Client: My target is a DUF2778 domain-containing protein from Enterobacterales, possibly a single domain of it, and I have a 93-residue minibinder. Which site does it address?

Target sequence: MAHWTYRQSTGELFRDNKFIERGYSGVLTNKNNPDREQVRGMGPIPRGTWKIGSTGTGNGPLTITLIHIRGNSYARDMSTFRMHGEKRHGTPGFASAGCIIMGPRTRLLVSNDHGALLEVIR

Starting binder: QTPKEIKKLFILLWVMAEELKEKVPEDNPSYKKLAKLYDKLNKNDNKFLEIDDSNLEEKKEFVESIKKEFEKILKELGIDFEELLEEFREYIQ

Backbone model:
């Protein structure tokens, strides 16, 4: 089973240490800022171990639930974190309040790995 | 034909439209057609939340209509629909 890594500071996503895509997490000055991971509704997805959950359509096609396993989530609970696509309308770059934003081909790859771990690192 | 296969095709068409809308310049004559197609997919996601037999013929007709519209747009762009669809299917496994 693949092992995924997301780097908060760059928005880079890796699968088994292979670079896949550069997305983002968080909004405005909190976007991709590890020092803001505690800020509910603004900061990037917190560092720690997450699990790739089910895939649905709540935030557009291939909306993937991310389940917190280990680390400090700052009470930003498991139901608020997903991987999904960019805003369907409006200005690009403003689709995240903490969710990981990635393109459609990346989300297809991630969705194949339901149950795999996603390590969020600085 | 099955409800699962229809939902899968709907999702594929939806993400294909997402990618193309991102890549095709806004001043391209086909862009407005892509944006409208993507909007149709966005507005009808609720029909495909459940994998069940309810309204199966309506769902089939909708997906087939979207597919035909998409094929026309792709032809204008010089893109083979089946080739693009196969590229996306390679990501699903």
């Amino acid at each position: 089973m693949a092992h995924w890594t997301y780097r908060q500071s760059t928005g880079e996503l890796f699968r088994d240490n292979k670079f896949i895509e550069r997305g983002y997490s968080g909004v405005l000055t909190n976007k991709n800022n590890p020092d803001r991971e505690q800020v509910r509704g603004m900061g990037p997805i917190p560092r720690g171990t997450w699990k790739i959950g089910s895939t649905g359509t709540g935030n557009g096609p291939l909306t993937i639930t991310l389940i917190h396993i280990r680390g400090n989530s700052y009470a930003r609970d498991m139901s608020t974190f997903r991987m999904h696509g960019e805003k369907r309308h409006g200005t690009p770059g403003f689709a995240s309040a903490g969710c990981i934003i990635m393109g459609p081909r990346t989300r297809l790859l991630v969705s194949n790995d339901h149950g795999a771990l996603l390590e969020v690192i600085r | 034909q099955t409800p699962k296969e229809i939902k899968k095709l709907f999702i594929l068409l939806w993400v294909m439209a997402e990618e193309l809308k991102e890549k095709v310049p806004e001043d391209n004559p086909s862009y407005k057609k892509l944006a409208k197609l993507y909007d149709k997919l966005n507005k009808n996601d609720n029909k495909f939340l459940e994998i069940d037999d309810s309204n199966l013929e309506e769902k089939k007709e909708f997906v087939e209509s979207i597919k035909k519209e998409f094929e026309k747009i792709l032809k204008e762009l010089g893109i083979d629909f089946e080739e693009l669809l196969e590229e996306f299917r390679e990501y699903i496994q």

Consultant: The site combines a helical stretch of the target, including Pro104, Arg105, Arg107, Leu108, Leu109 and Asn112, with loops carrying Thr57, Gly60, Pro61, Leu62, Glu86 and Arg88. Every structure and binding effect here is computed rather than measured.

Client: What does Tyr38→His + Phe88→Tyr do to the binder?

Consultant: The predicted effect is strongly negative, so the start remains the running best. Before, Tyr38 in helix 2 rests on target Arg88, and Phe88 in helix 4 on target Arg105 and Leu108. Afterwards no reliable pose emerges, and neither mutation can be blamed alone.

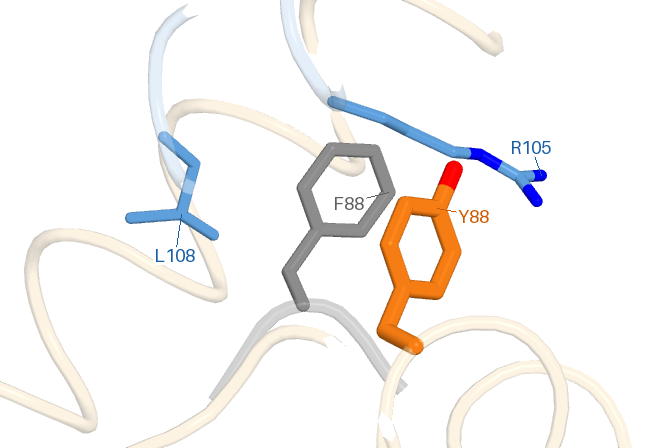
Phe88→Tyr near target Arg105 and Leu108, with the old side chain gray, the new one orange and target residues blue. The close-ups each come from a single predicted structure, whose polar contacts are dashed; the discussion ignores those that don't recur across predictions.

Client: And Glu18→Val?

Consultant: Predicted binding is greatly reduced. Glu18, in helix 1, lies against target Pro104 and forms a salt bridge with Arg107. Valine is short and uncharged, which may explain why the model cannot place this variant confidently.

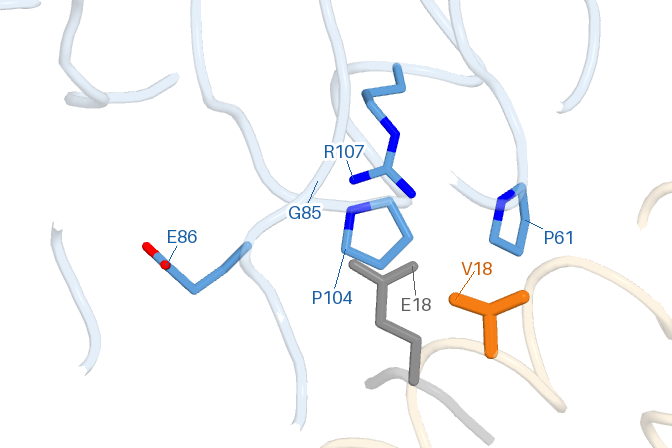
Glu18→Val with target Pro61, Pro104 and Arg107.

Client: How does Val15→Ala + Lys21→Tyr fare?

Consultant: Predicted binding is improved, and both helix 1 mutations carry forward. Val15 touches target Pro61, Leu62 and Pro104, whereas Ala15 meets Leu108. Lys21 only grazes target Arg88, but Tyr21 settles against it, plausibly helped by shedding a like charge. Binder Asp39 gains a salt bridge to that arginine, and Asp45 reaches target Thr57. The credit cannot be divided between the mutations.

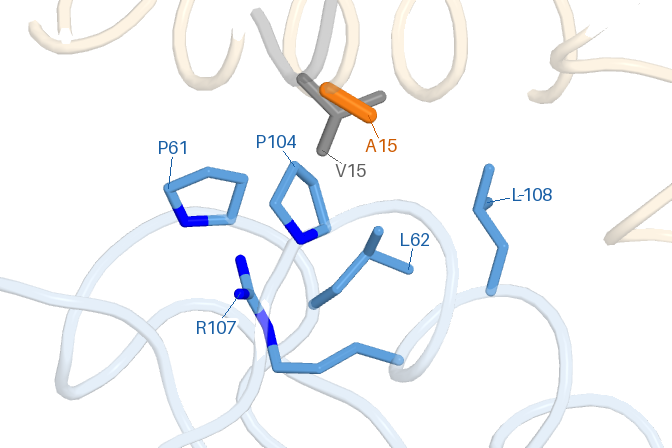
Val15→Ala among target Pro61, Leu62, Pro104 and Leu108.

Client: What about Ile92→Leu?

Consultant: The predicted effect is positive, so Leu92 joins the running best. In the binder's terminal loop, both side chains contact target Leu108. Leucine's different branching may fit better, though the contacts show no difference.

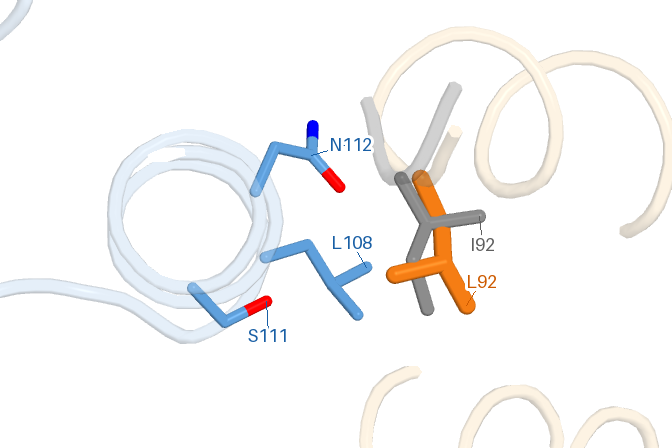
Ile92→Leu beside target Leu108, Ser111 and Asn112.

Client: Phe88→Arg?

Consultant: Predicted binding is sharply reduced. Arginine touches target Leu108, but puts a positive charge beside Arg105, where the phenyl ring otherwise packs. Repulsion is a likely cause, and binder Tyr21 and Asp45 also lose contacts.

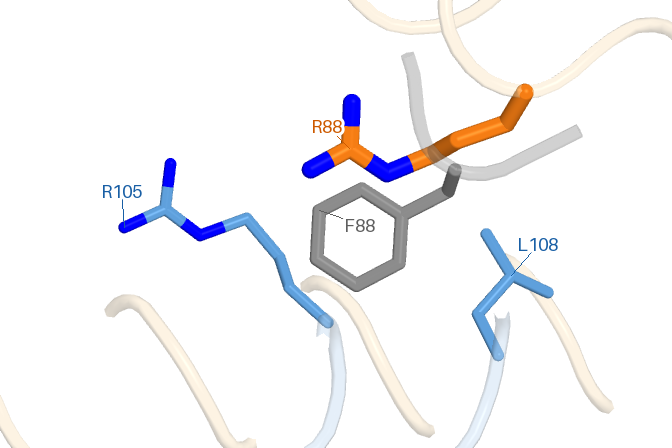
Phe88→Arg near target Arg105 and Leu108, with the old binder laid onto the new pose.

Client: What happens with Glu18→Leu?

Consultant: The predicted effect is strongly negative, with no dependable pose. Leucine might cover target Pro104 but cannot pair with Arg107, suggesting that hydrophobic bulk is no substitute for the acid.

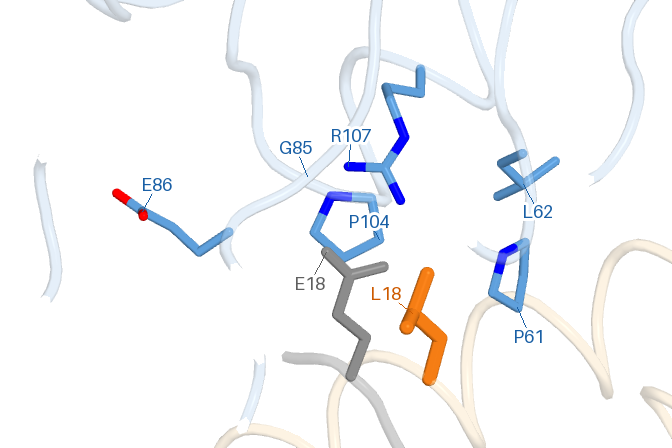
Glu18→Leu with target Pro61, Pro104 and Arg107.

Client: And Glu18→Gln?

Consultant: Predicted binding is greatly reduced. Glutamine hydrogen-bonds to target Arg107 and leans on Pro61 instead of Pro104. Since it has nearly glutamate's shape, the missing charge probably matters.

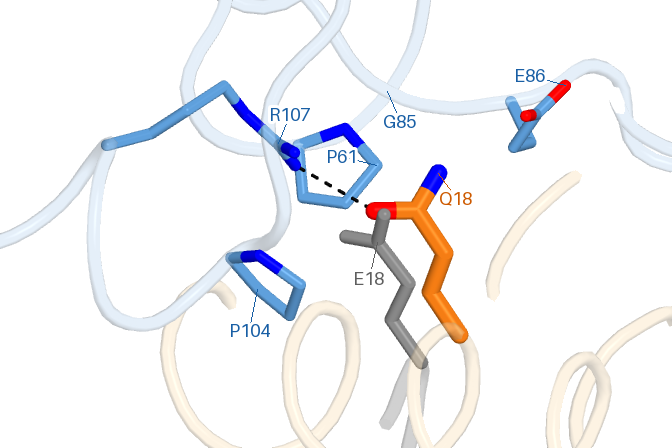
Glu18→Gln with target Pro61, Pro104 and Arg107.

Client: How about Glu18→Asp?

Consultant: The predicted effect is negative. Aspartate keeps both the target Pro104 contact and the Arg107 salt bridge, but binder Ile11 leaves target Leu62, and binder Trp14 leaves Gly60. The shorter acid may shift helix 1, so Glu18 stays.

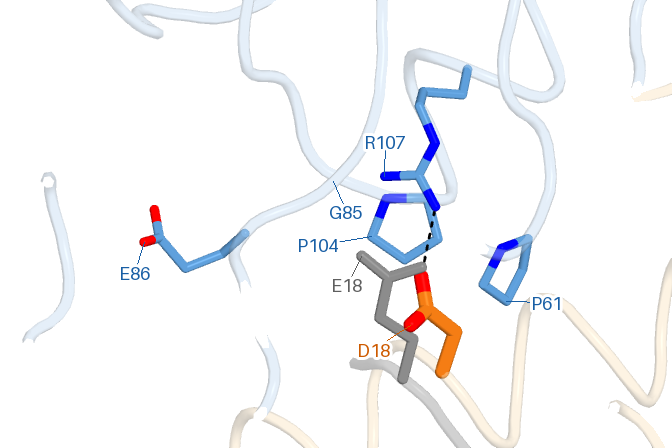
Glu18→Asp with target Pro61, Pro104 and Arg107.

Client: What does Tyr38→Leu do?

Consultant: Predicted binding is much reduced, and the pose becomes uncertain. Tyrosine offers target Arg88 a flat aromatic face, a good partner for arginine that leucine presumably cannot imitate.

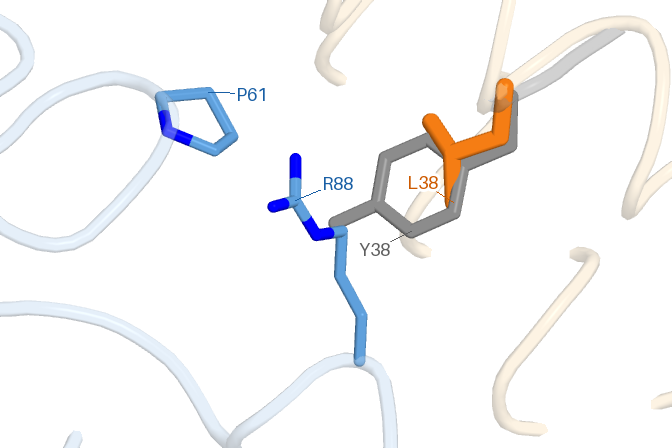
Tyr38→Leu near target Pro61 and Arg88, with the variant laid onto the earlier design's pose.

Client: And Glu19→Phe + Glu87→Ile?

Consultant: Together their predicted effect is strongly negative. Glu19 in helix 1 and Glu87 in helix 4 each form a salt bridge with target Arg105. Hydrophobic replacements remove both charges, which may be why no convincing pose remains.

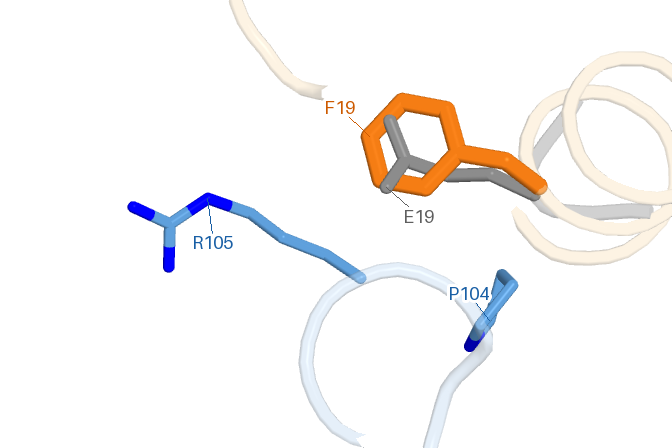
Glu19→Phe beside target Pro104 and Arg105.

Client: Glu22→Ser?

Consultant: Predicted binding is essentially unchanged, so the running best stands. Glu22 in helix 1 merely brushes target Glu86 and Pro104, and serine makes no lasting contact. There seems little to lose here.

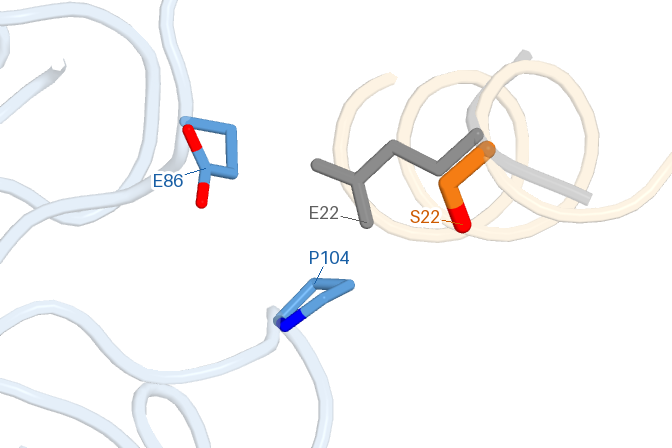
Glu22→Ser near target Glu86 and Pro104.

Client: What about Leu84→Val?

Consultant: The predicted effect is neutral, and it is not kept. Leu84 in helix 4 hardly reaches target Arg105, while the shorter valine has no stable contact. This position appears peripheral.

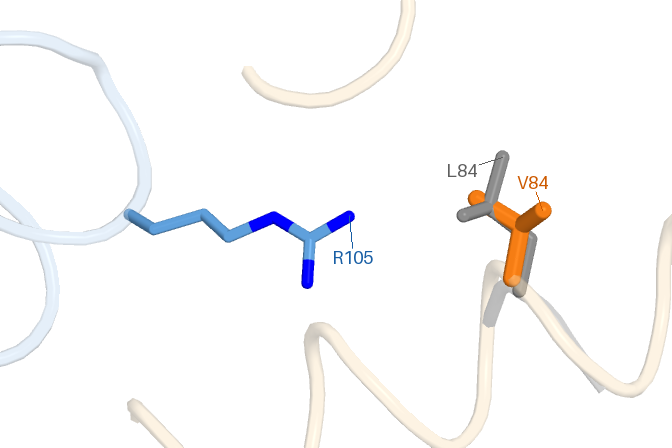
Leu84→Val near target Arg105.

Client: How does Glu87→Ile fare alone?

Consultant: Predicted binding is greatly reduced. The salt bridge to target Arg105 gives way to a glancing touch. Glu19 apparently cannot compensate, though the cost of losing Glu19 alone remains unknown.

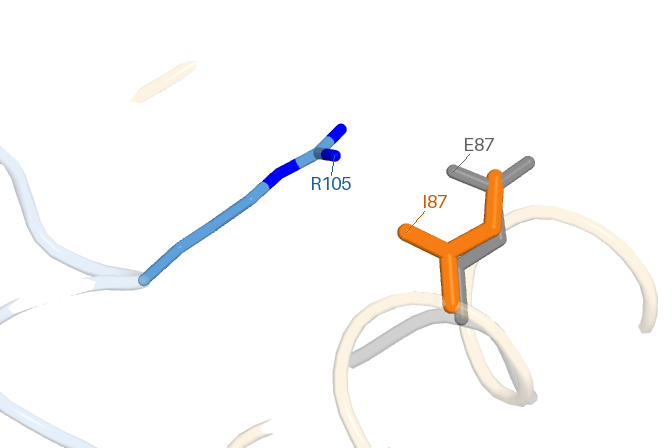
Glu87→Ile beside target Arg105.

Client: And Tyr91→Gly?

Consultant: The predicted effect is negative. Tyr91 in helix 4 lies across target Arg105 and Leu108, with backbone hydrogen bonds to Leu109 and Asn112. Glycine retains only the Asn112 bond, and binder Tyr21 and Asp45 lose packing too. A side chain seems needed to cover this patch.

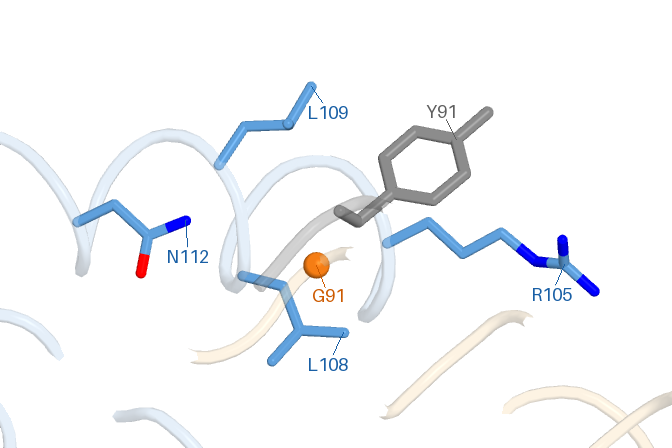
Tyr91→Gly with target Arg105, Leu108, Leu109 and Asn112.

Client: What comes of Asp45→Asn?

Consultant: Predicted binding is about unchanged, so Asp45 stays in helix 2. Both residues touch target Thr57, and asparagine adds a hydrogen bond. An exposed bond may gain little because it competes with water.

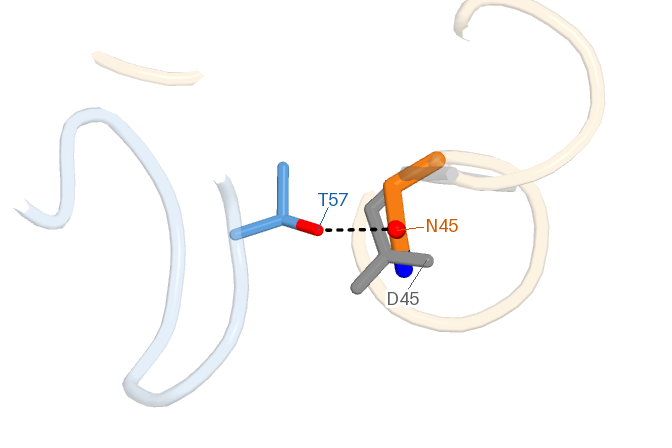
Asp45→Asn beside target Thr57.

Client: Glu22→Gln + Tyr38→Phe?

Consultant: The predicted effect is neutral, and neither is adopted. Gln22 rests on target Glu86, which Glu22 only skims, while Phe38 preserves the packing on target Arg88. Set beside the leucine result, this suggests the ring matters more than its hydroxyl, although the two mutations could offset each other.

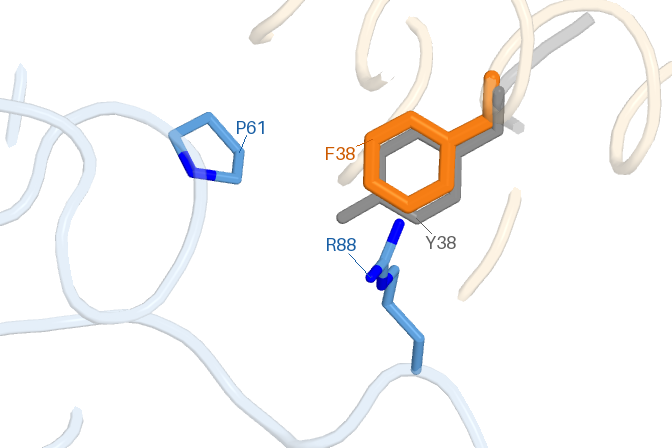
Tyr38→Phe near target Pro61 and Arg88.

Client: How about Tyr91→Leu?

Consultant: Predicted binding is improved, making this the running best. Leucine keeps the target Arg105 and Leu108 contacts and the backbone bond to Asn112, and trades the backbone bond with Leu109 for packing against it. An aliphatic side chain plausibly nestles better against these two leucines.

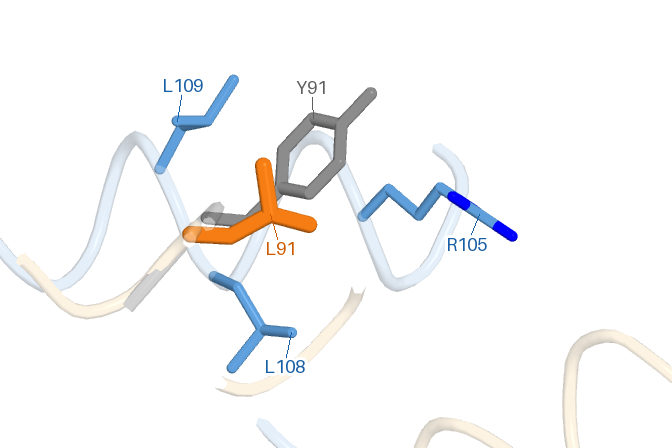
Tyr91→Leu against target Arg105, Leu108 and Leu109.

Client: And Trp14→Ile?

Consultant: The predicted effect is positive, and Ile14 carries forward. Tryptophan in helix 1 spans target Thr57, Gly60 and Pro61, while isoleucine touches only Pro61. However, binder Asn42 now contacts target Pro61 and Arg88, and binder Ala15 meets Leu108. Removing bulk may let the neighbours seat more closely.

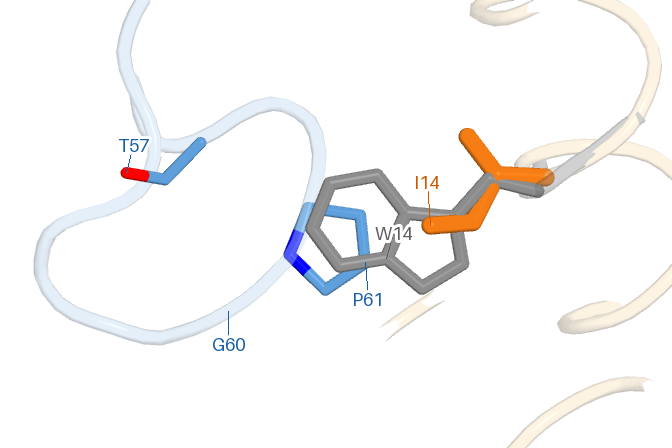
Trp14→Ile with target Thr57, Gly60 and Pro61.

Client: What does Glu18→Asp do in this background?

Consultant: Predicted binding is greatly reduced. Aspartate keeps target Pro104 and Arg107, and even adds Pro61 and a salt bridge to target Arg88. But binder Asp39 loses its own bridge to that arginine, Tyr21 loses its hydrogen bond to that residue's backbone, and Ile11 leaves target Leu62. Again, the shorter acid seems to rearrange the interface at a cost.

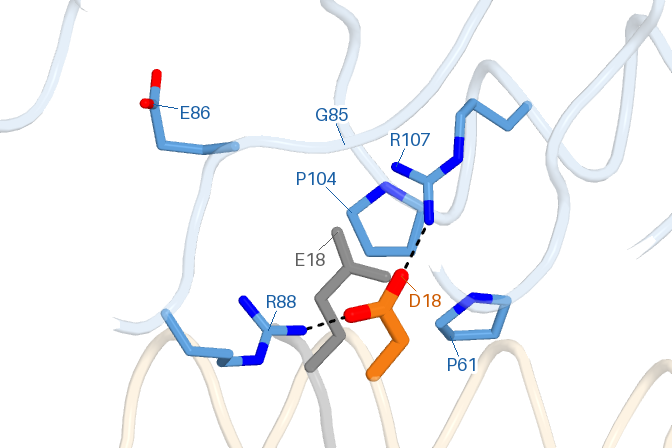
Glu18→Asp with target Pro61, Arg88, Pro104 and Arg107.

Client: Which design is best overall?

Consultant: The one carrying Trp14→Ile + Val15→Ala + Lys21→Tyr + Tyr91→Leu + Ile92→Leu. Its predicted binding is greatly improved over the start, and its modelled interface is confident.

Final sequence: QTPKEIKKLFILLIAMAEELYEKVPEDNPSYKKLAKLYDKLNKNDNKFLEIDDSNLEEKKEFVESIKKEFEKILKELGIDFEELLEEFRELLQ

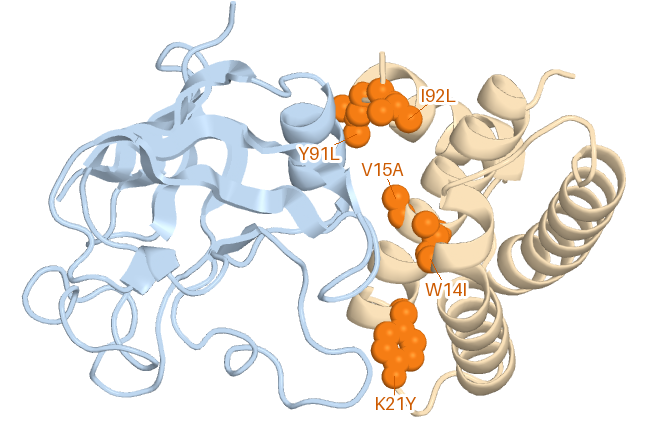
The whole final complex, with the target pale blue, the binder pale orange and side chains that differ from the start as orange spheres.

Client: So what does this target want from a binder?

Consultant: The predictions favor acids facing its helical arginines: binder Glu18 for target Arg107, and Glu87, accompanied by Glu19, for Arg105. At position 18, both charge and length appear to count. Around target Arg88, they favor an aromatic ring at binder position 38, with Tyr21 and Asp39 alongside.

Target Leu108 and its neighbours suit hydrophobic cover from binder Phe88, Leu91 and Leu92. The Pro61 loop suits the compact Ile14 over tryptophan, with Ala15 nearby, though alanine is only assessed together with Tyr21. Binder positions 22, 45 and 84 tolerate the substitutions tried.

The predictions argue against neutralizing or shortening Glu18, removing the acid at 87, placing a positive charge at 88, replacing the ring at 38 with leucine, or stripping the side chain from 91.